# Designing a minibinder against a DUF7674 protein

The target is a DUF7674 domain-containing protein from Alteromonadales.

Target sequence: MSKIVIRRFLKDITQHFPEAVPLMEQHEKWAYTSRFEAFSELTNQAFNSGDIDKAIAYLNYMSDKFESASGIEAEYIDVYYVEHLFFSCTTQGIDLGWSLVPKNLQQLYINFHGLAPNKKL

Starting binder: DEMREMLREMIAMLYEMVQMVRQMISEYEAMRHRGSEDEEEAEEIERELMRILYELRQMVKRLHAELN

A model of the two together, with the target as the first chain:
Amino acid sequence: MSKIVIRRFLKDITQHFPEAVPLMEQHEKWAYTSRFEAFSELTNQAFNSGDIDKAIAYLNYMSDKFESASGIEAEYIDVYYVEHLFFSCTTQGIDLGWSLVPKNLQQLYINFHGLAPNKKL
Amino acid sequence: DEMREMLREMIAMLYEMVQMVRQMISEYEAMRHRGSEDEEEAEEIERELMRILYELRQMVKRLHAELN
Repeated sequence: MSKIVIRRFLKDITQHFPEAVPLMEQHEKWAYTSRFEAFSELTNQAFNSGDIDKAIAYLNYMSDKFESASGIEAEYIDVYYVEHLFFSCTTQGIDLGWSLVPKNLQQLYINFHGLAPNKKL
Repeated sequence: DEMREMLREMIAMLYEMVQMVRQMISEYEAMRHRGSEDEEEAEEIERELMRILYELRQMVKRLHAELN
């Protein structure tokens, strides 16, 4: 039932960022969690490659969406986008990327992971 | 000090459980695509897994708050 909202969210992402399509299409059309997570992976790739302009654009898009998100949209941003940030990132990608993450998303990250990604326990 | 180390070990275990449940959700999404006669059952299981994932994530967040 609420999946229609996520399907529309995924379509909006691809309309804003067509470069997300190849990663998302590695997953079945209705694999919404995996396709959403693919956008987080695209952001991680931007961190690792030093593509600051793309990383900022992706992060600001998600930060703005979080501010207006419904319950399920906010859940997907938290669980399938923010939780996955910096997964498979190099040390350099982490150091570059963390300061680019808007504060609302940083808070989600720290709430789950406990610390910023460049401050391991 | 020993208390804090125990909490960190509990968090690590919960992270593993979160990853397992996330993987299970992905597998049930894939199962629905195959046109199974059990599509309604798979959808119900997926919904229950998402509830469990939420509870596990809440536990992680609570334990991090205890560390801080």

All structures and binding effects here are model predictions, and experiments could show otherwise.

## Around the target's Val79

What does S26R+L53D+R57L+K61E do to the starting design? Binder Ser26 and Leu53 only graze the target. Binder Arg57 forms salt bridges with target Asp78 and Glu83 and rests on Val79 and Phe112, while binder Lys61 also pairs with Asp78.

Predicted binding is about the same, so the start remains the current lead. The salt bridges at 57 and 61 disappear, and binder Asp53 sits near the like-charged target Glu75. New contacts, including binder Glu61 against target Asn111, may compensate.

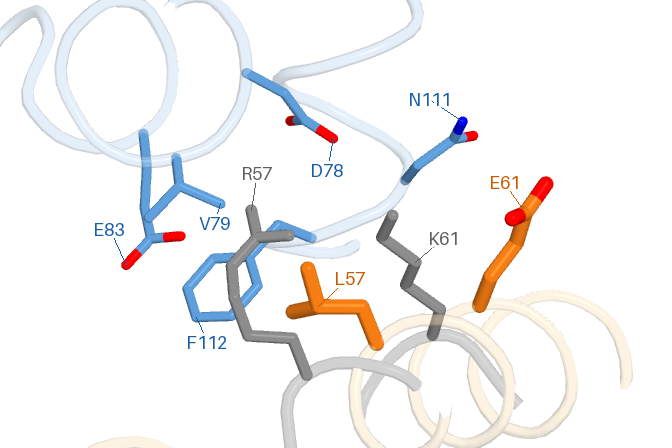
R57L+K61E near target Asp78, Glu83 and Phe112, with old side chains gray, new ones orange and target residues blue. Dashes in these pictures mark polar contacts in a single prediction; the discussion ignores those that don't recur across predictions.

How does R8K+L53M fare? Binder Arg8 has no lasting contact, and Leu53 brushes target Val79 and Tyr80.

The mutant is predicted to bind more weakly and is dropped. Binder Lys8 stays clear of the target and Met53 just reaches Tyr80, a change too small to explain the loss.

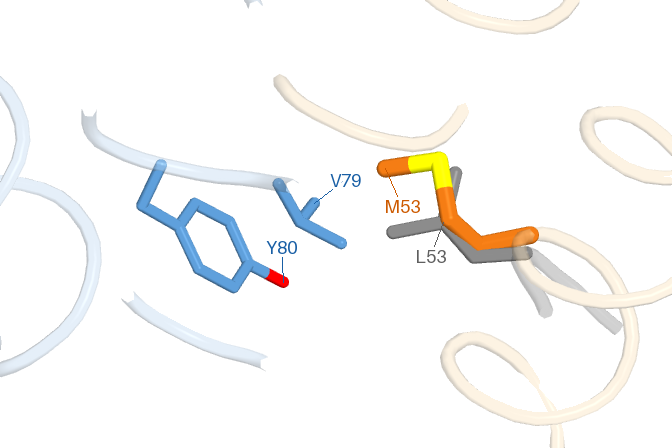
L53M beside target Val79 and Tyr80.

What about R34E+Y54F, at two binder positions that make no steady contact with the target?

The modelled interface improves, and this mutant becomes the current lead. Neither new side chain makes a steady contact either, although binder Lys61 now lies against target Asn111. The contacts offer no clear explanation.

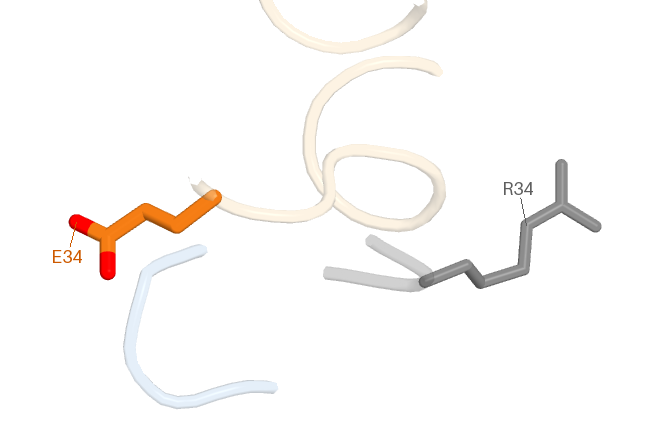
R34E, with the old binder overlaid on the new pose and no target residue close enough to draw.

## The target's Glu37 and Glu83

What follows from R22E+S26D+E29K+V60T? Binder Arg22 bridges target Glu37 and Glu83, hydrogen-bonds to the Val79 backbone and lies on Tyr80. Binder Glu29 hydrogen-bonds to target Thr33, Ser26 skims target Ser34, and Val60 sits on target Phe112.

Predicted affinity is far lower, and the current lead stays. The model cannot place the mutant reliably. An acid facing two target glutamates is a plausible cause, but the four mutations cannot be separated.

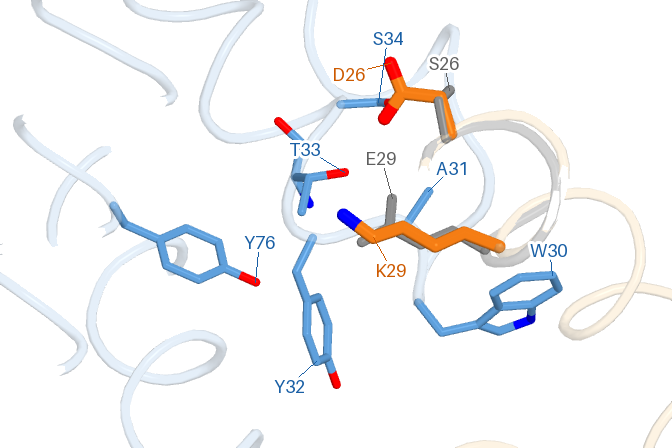
E29K+S26D overlaid on the earlier pose, near target Trp30, Thr33 and Ser34.

How does the interface respond to R22L+E29I+R32Q+E46Y? Binder Arg22 and Glu29 hold the polar contacts just described. Binder Arg32 lies on target Trp30 near the like-charged Lys3, with which binder Glu46 forms a salt bridge.

The modelled interaction gets much weaker, so nothing is kept. Binder Leu22 retains only packing on target Tyr80, and Ile29 touches target Trp30, Tyr32 and Thr33 without hydrogen bonds. Binder Gln32 scarcely reaches Lys3, while Tyr46 bonds to target Tyr76. Nonpolar contact probably cannot repay so many lost polar interactions.

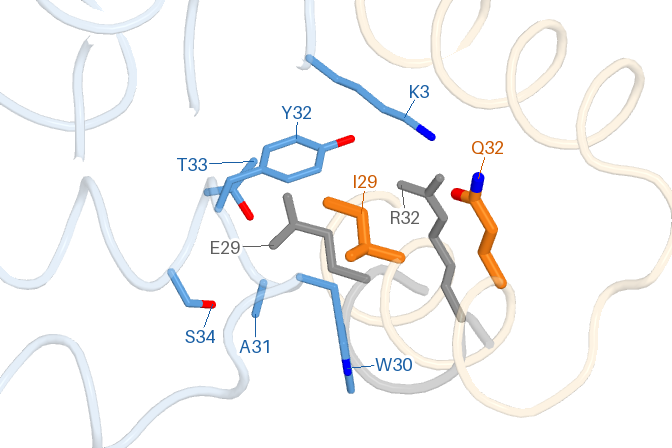
E29I+R32Q near target Lys3, Trp30, Tyr32 and Thr33.

What is the effect of Q19L+L53R+R57L? In the current lead, binder Gln19 hydrogen-bonds to target Glu83, Arg57 pairs with Glu83 and Asp78, and Leu53 lies at the edge of target Val79 and Tyr80.

Predicted binding is far weaker, with no dependable pose, and the mutant is discarded. R57L was tolerated earlier in other company, so suspicion falls on removing two partners of Glu83 at once, or on putting a long cation beside a nonpolar patch.

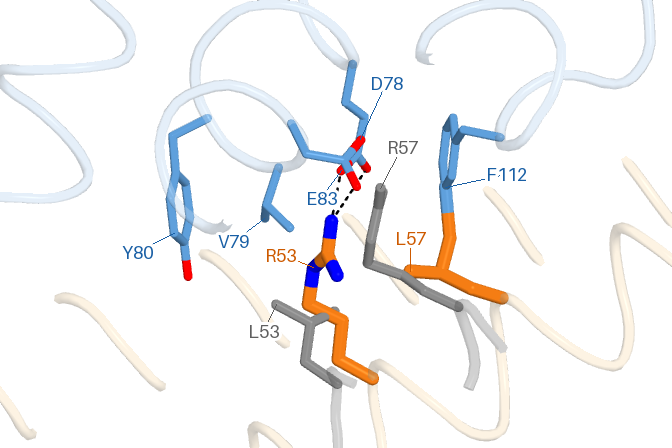
R57L+L53R near target Asp78, Val79, Tyr80 and Glu83.

Where does V18A+R22F+K61R take the design? Binder Val18 touches target Phe112, Arg22 spans the two target glutamates, and Lys61 contacts target Asp78 and Asn111.

This mutant is predicted to bind much more weakly and is set aside. No trustworthy pose emerges. A phenyl ring offers the glutamates no polar partner and alanine has less reach toward Phe112, and either could contribute.

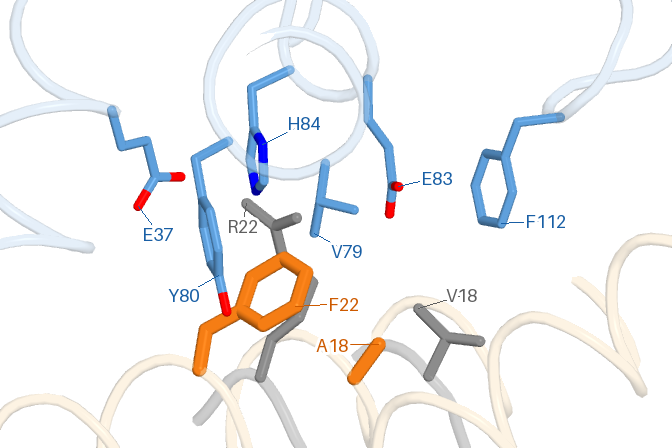
R22F+V18A near target Glu37, Tyr80, Glu83 and Phe112.

## The surface from Tyr76 to Phe112

What happens with R57F+Q58E? Binder Arg57 combines salt bridges to target Asp78 and Glu83 with packing on Val79 and Phe112, while Gln58 has no steady partner.

Predicted affinity is essentially unchanged, and the current lead stands. Binder Phe57 lies against all four target residues, Glu58 stays free, and Leu53 settles onto target Val79 and Tyr80. The added packing seems to offset the lost salt bridges and two lost hydrogen bonds from binder His64.

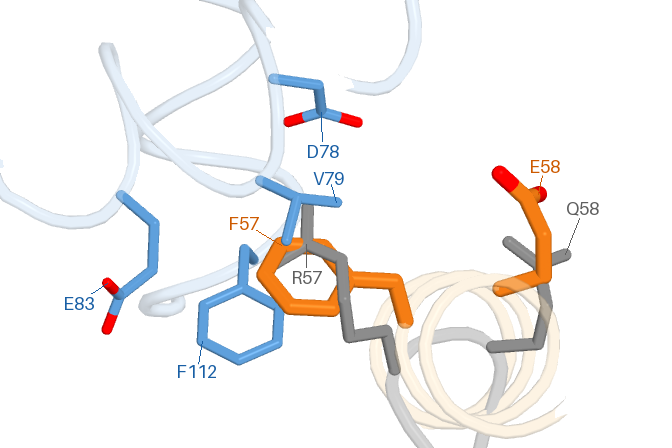
R57F+Q58E near target Asp78, Val79, Glu83 and Phe112.

How does E29Y+L53F+V60K compare? Binder Glu29 bonds to target Thr33, Leu53 brushes target Val79 and Tyr80, and Val60 rests on target Phe112.

The modelled interface deteriorates, so the mutations are not kept. Binder Tyr29 trades Thr33 for target Trp30, Phe53 covers Val79 and Tyr80, and Lys60 bonds to the Phe112 backbone. However, binder Tyr15 loses its backbone bonds to target Phe112 and His113, and Val18 leaves Phe112. The larger side chains may displace helix 1 there.

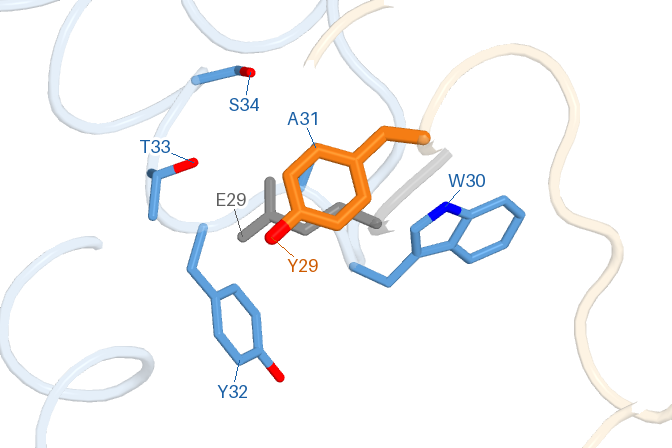
E29Y near target Trp30, Ala31 and Thr33.

What comes of A30Q+E46D+M50I+L53M? Binder Ala30 and Leu53 make only glancing contacts, Glu46 pairs with target Lys3, and Met50 lies on target Met1 and Tyr76.

Predicted binding is much weaker, and the current lead is retained. Binder Met53 now rests on target Val79 and Tyr80, and Gln30 remains marginal, but Asp46 and Ile50 lose hold of the target. Shorter reach at those two positions is a likely cause.

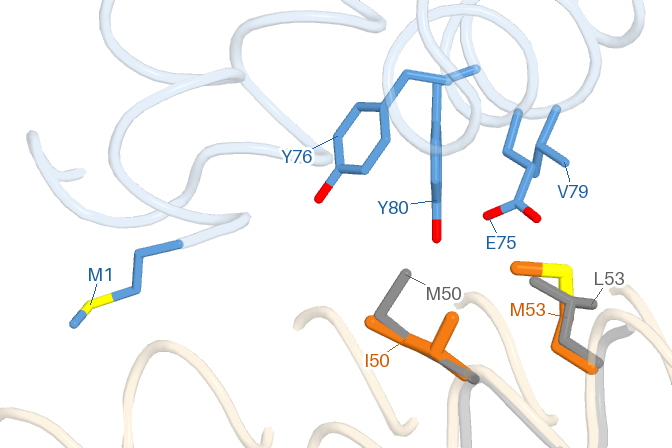
M50I+L53M near target Met1, Tyr76, Val79 and Tyr80.

What does V18I+Q19K+R22Q+E46D change? Binder Val18 meets target Phe112, Gln19 and Arg22 both engage target Glu83, Arg22 also reaches Glu37, and Glu46 pairs with target Lys3.

The modelled interaction is about as strong as before, and the current lead stays. Binder Ile18 and Asp46 preserve their predecessors' contacts, while Lys19 finds no partner. Binder Gln22 hydrogen-bonds to Glu83, which suggests that a neutral donor can stand in for the charge.

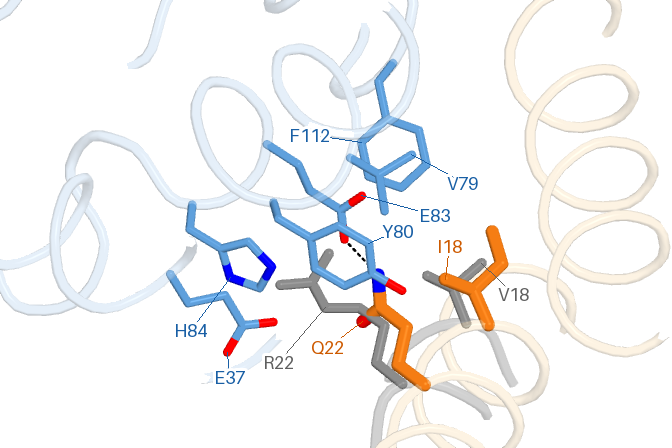
R22Q+V18I near target Glu37, Glu83 and Phe112.

And V18N+R22D+E29T+M50R? The binder residues being replaced touch, in that order, target Phe112, the Glu37 and Glu83 pair, Thr33, and Met1 with Tyr76.

Predicted affinity is lower, so this mutant is dropped. Binder Asn18 bonds to target Glu83 and Arg50 pairs with target Glu75. Binder Asp22 bonds to target His84 but lies near the like-charged Glu37, and Thr29 merely grazes target Trp30. Repulsion and lost contacts probably outweigh the new bonds.

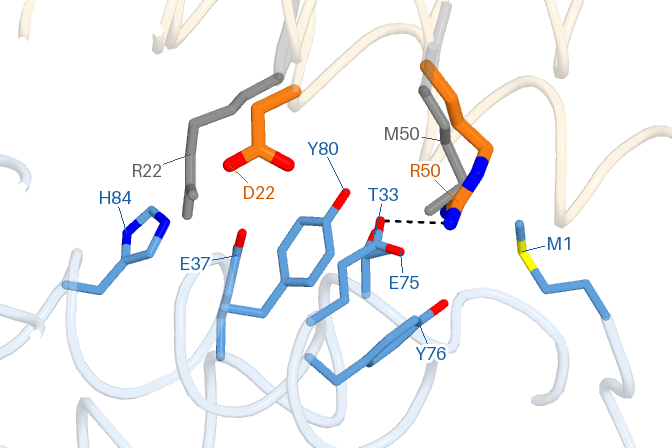
R22D+M50R near target Glu37, Glu75, Tyr76 and His84.

How does M50F+R57F turn out? Binder Met50 rests on target Met1 and Tyr76, and Arg57 sits among target Asp78, Val79, Glu83 and Phe112.

The mutant is predicted to bind far more weakly, has no reliable pose, and is not kept. Since R57F was neutral alongside Q58E, M50F is the likelier cause. A rigid ring may not fit where flexible methionine does.

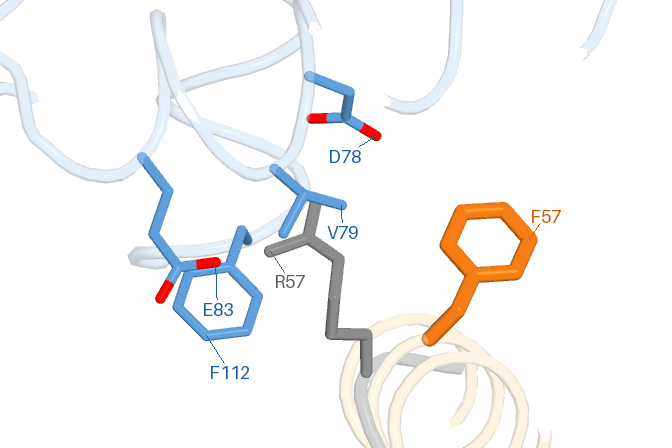
R57F overlaid on the earlier pose, near target Asp78, Val79, Glu83 and Phe112.

What of R57A+V60L? Both binder residues touch target Phe112, and Arg57 also contacts Asp78, Val79 and Glu83.

The modelled interface deteriorates sharply, leaving the current lead in place. Binder Ala57 and Leu60 touch only Phe112, and His64 loses its bonds to the backbone of target His113 and Gly114. Alanine may leave the site underfilled, or leucine may crowd it.

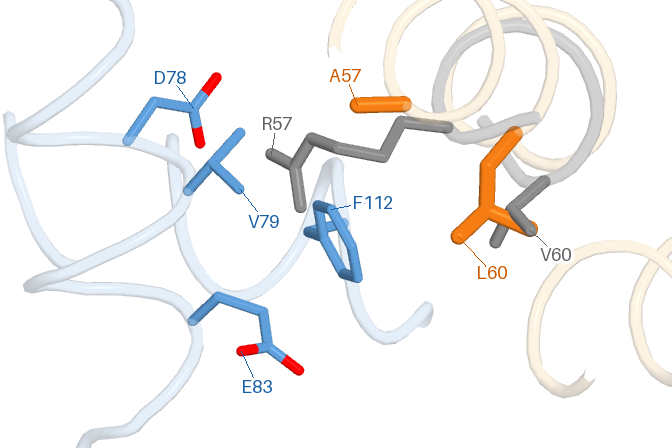
R57A+V60L near target Asp78, Val79, Glu83 and Phe112.

What results from R22K+R57H+H64N? Binder Arg22 and Arg57 supply salt bridges to target Glu37, Asp78 and Glu83, and His64 hydrogen-bonds to the backbone of target Phe112, His113 and Gly114.

Predicted binding is stronger, making this the current lead. Binder Lys22 keeps both salt bridges, and Asn64 keeps just the Phe112 bond. Binder His57 hydrogen-bonds to Asp78 and Glu83 while packing against them, Val79 and Phe112, and Leu53 closes onto Val79 and Tyr80. A compact polar ring may suit this mixed surface, though no mutation can be credited alone.

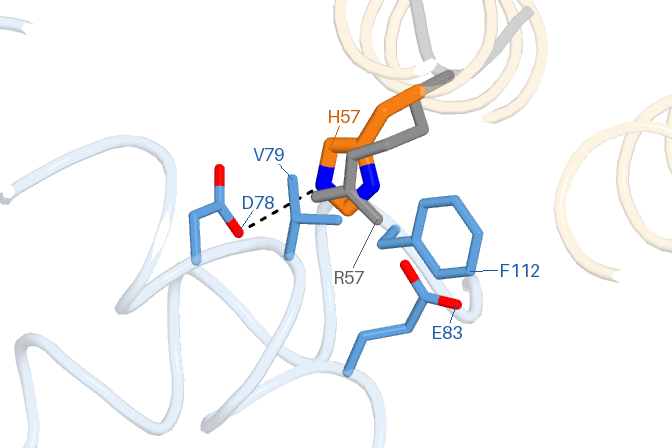
R57H near target Asp78, Val79, Glu83 and Phe112.

## The Trp30 loop and the Phe112 region

How does E29D+R32Q+K61H affect the current lead? Binder Glu29 now hydrogen-bonds to target Trp30, Tyr32, Thr33 and Ser34. Binder Arg32 contacts Trp30 near target Lys3, and Lys61 pairs with target Asp78 while touching Asn111 and Phe112.

The modelled interaction gets weaker, and the mutant is set aside. Binder Gln32 swaps repulsion for a hydrogen bond to Lys3, but Asp29 bonds only to Thr33, and neither His61 nor His57 holds Asp78. Those losses probably dominate.

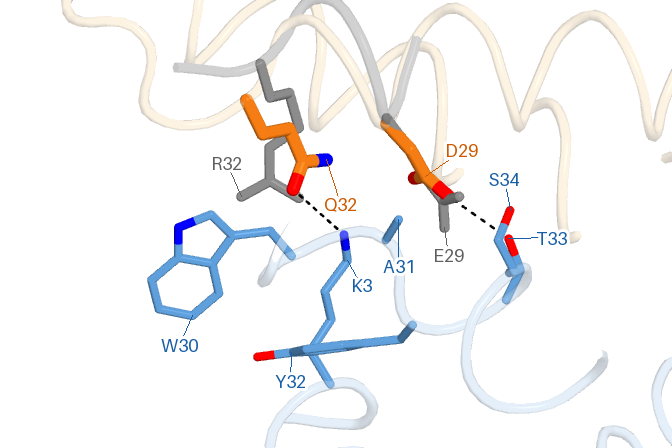
E29D+R32Q near target Lys3, Trp30 and Thr33.

What difference does E39P+H57F make? Binder Glu39 has no steady contact, while His57 bonds to target Asp78 and Glu83 and touches Val79 and Phe112.

Predicted affinity holds level, so the current lead is unchanged. Binder Pro39 stays off the interface, and Phe57 covers the same four target residues without hydrogen bonds. Those bonds appear dispensable here.

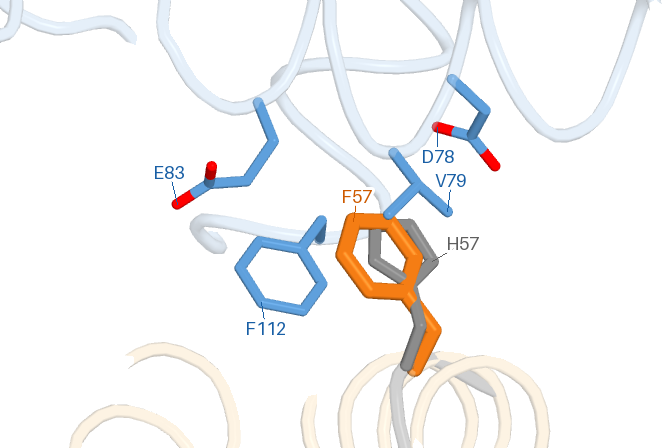
H57F near target Asp78, Val79, Glu83 and Phe112.

What happens under E29Y+H57N? Binder Glu29 holds its network around target Thr33, and His57 bonds to target Asp78 and Glu83.

The mutant is predicted to bind about as tightly and is not adopted. Binder Tyr29 lies on target Trp30 and Ala31 and, this time, bonds to Thr33, which may be why it is tolerated. Binder Asn57 still touches target Val79 and Phe112, so a ring at 57 is not essential.

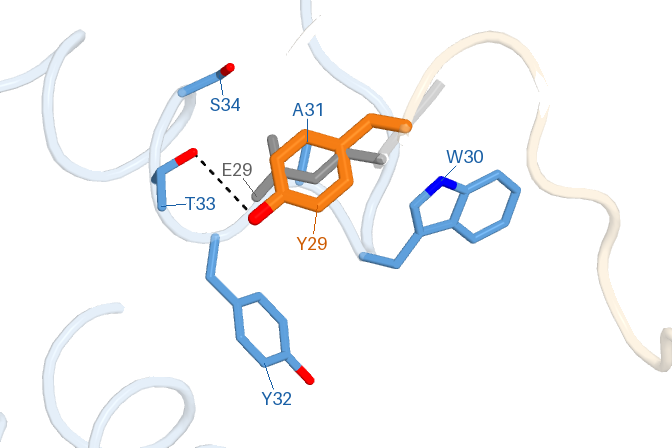
E29Y near target Trp30, Ala31 and Thr33.

How does Y15K+S26I+H33G+H57F perform? Binder Tyr15 rests on target Phe112, Ser26 and His33 graze target Ser34 and Trp30 respectively, and His57 occupies its site between target Asp78 and Phe112.

Predicted binding is stronger, and the mutant becomes the current lead. Binder Lys15 lies along target Phe112 and His113 and bonds to the His113 backbone. Binder Phe57 keeps the packing, Ile26 and Gly33 remain marginal, and Glu29 and Ala30 gain contact with Trp30. H57F was neutral with E39P, so the gain may come from Lys15 or the closer fit at Trp30.

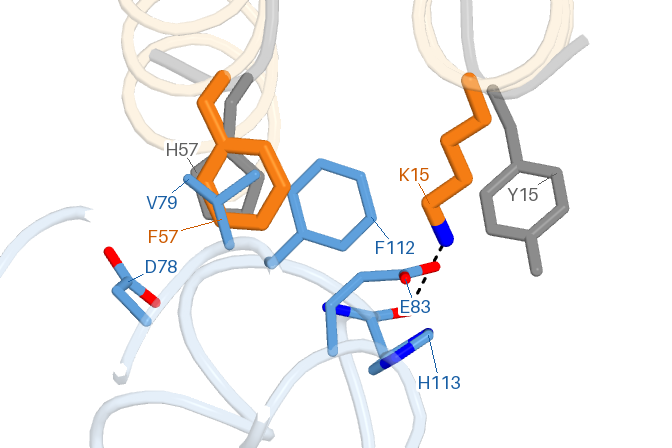
H57F+Y15K near target Asp78, Glu83, Phe112 and His113.

## What the target asks of a binder

This last mutant is the best overall. It carries Y15K+R22K+S26I+H33G+R34E+Y54F+R57F+H64N, has a confidently modelled interface, and is predicted to bind far more tightly than the start.

Final binder: DEMREMLREMIAMLKEMVQMVKQMIIEYEAMRGEGSEDEEEAEEIERELMRILFELFQMVKRLNAELN

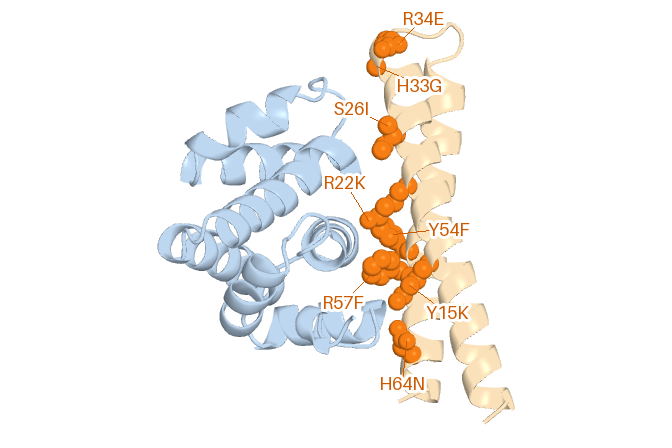
The final complex, with the target pale blue, the binder pale orange and side chains that differ from the start as orange spheres.

Because mutations come in groups, the preferences at single positions are inferences. At binder position 22, the predictions favor lysine or arginine between target Glu37 and Glu83, with glutamine tolerated. At 29 they favor glutamate, which hydrogen-bonds around target Thr33.

Along helix 2 they favor keeping Met50 on target Tyr76, Leu53 on Val79 and Tyr80, and Lys61 beside Asp78, with Phe54 against Ile72, Glu75 and Val79 in the final model. Position 57 appears to need packing more than charge, and phenylalanine and histidine both serve. Around target Phe112, the favored binder has small branched residues at 18 and 60, with Lys15 and Asn64 bonding to the nearby target backbone.

The predictions argue against acidic or nonpolar residues at binder position 22, shorter side chains or lysine at 29, and alanine at 57. They also discourage replacing Met50 or Val60, or enlarging Leu53, since every mutant that does so is predicted to bind more weakly.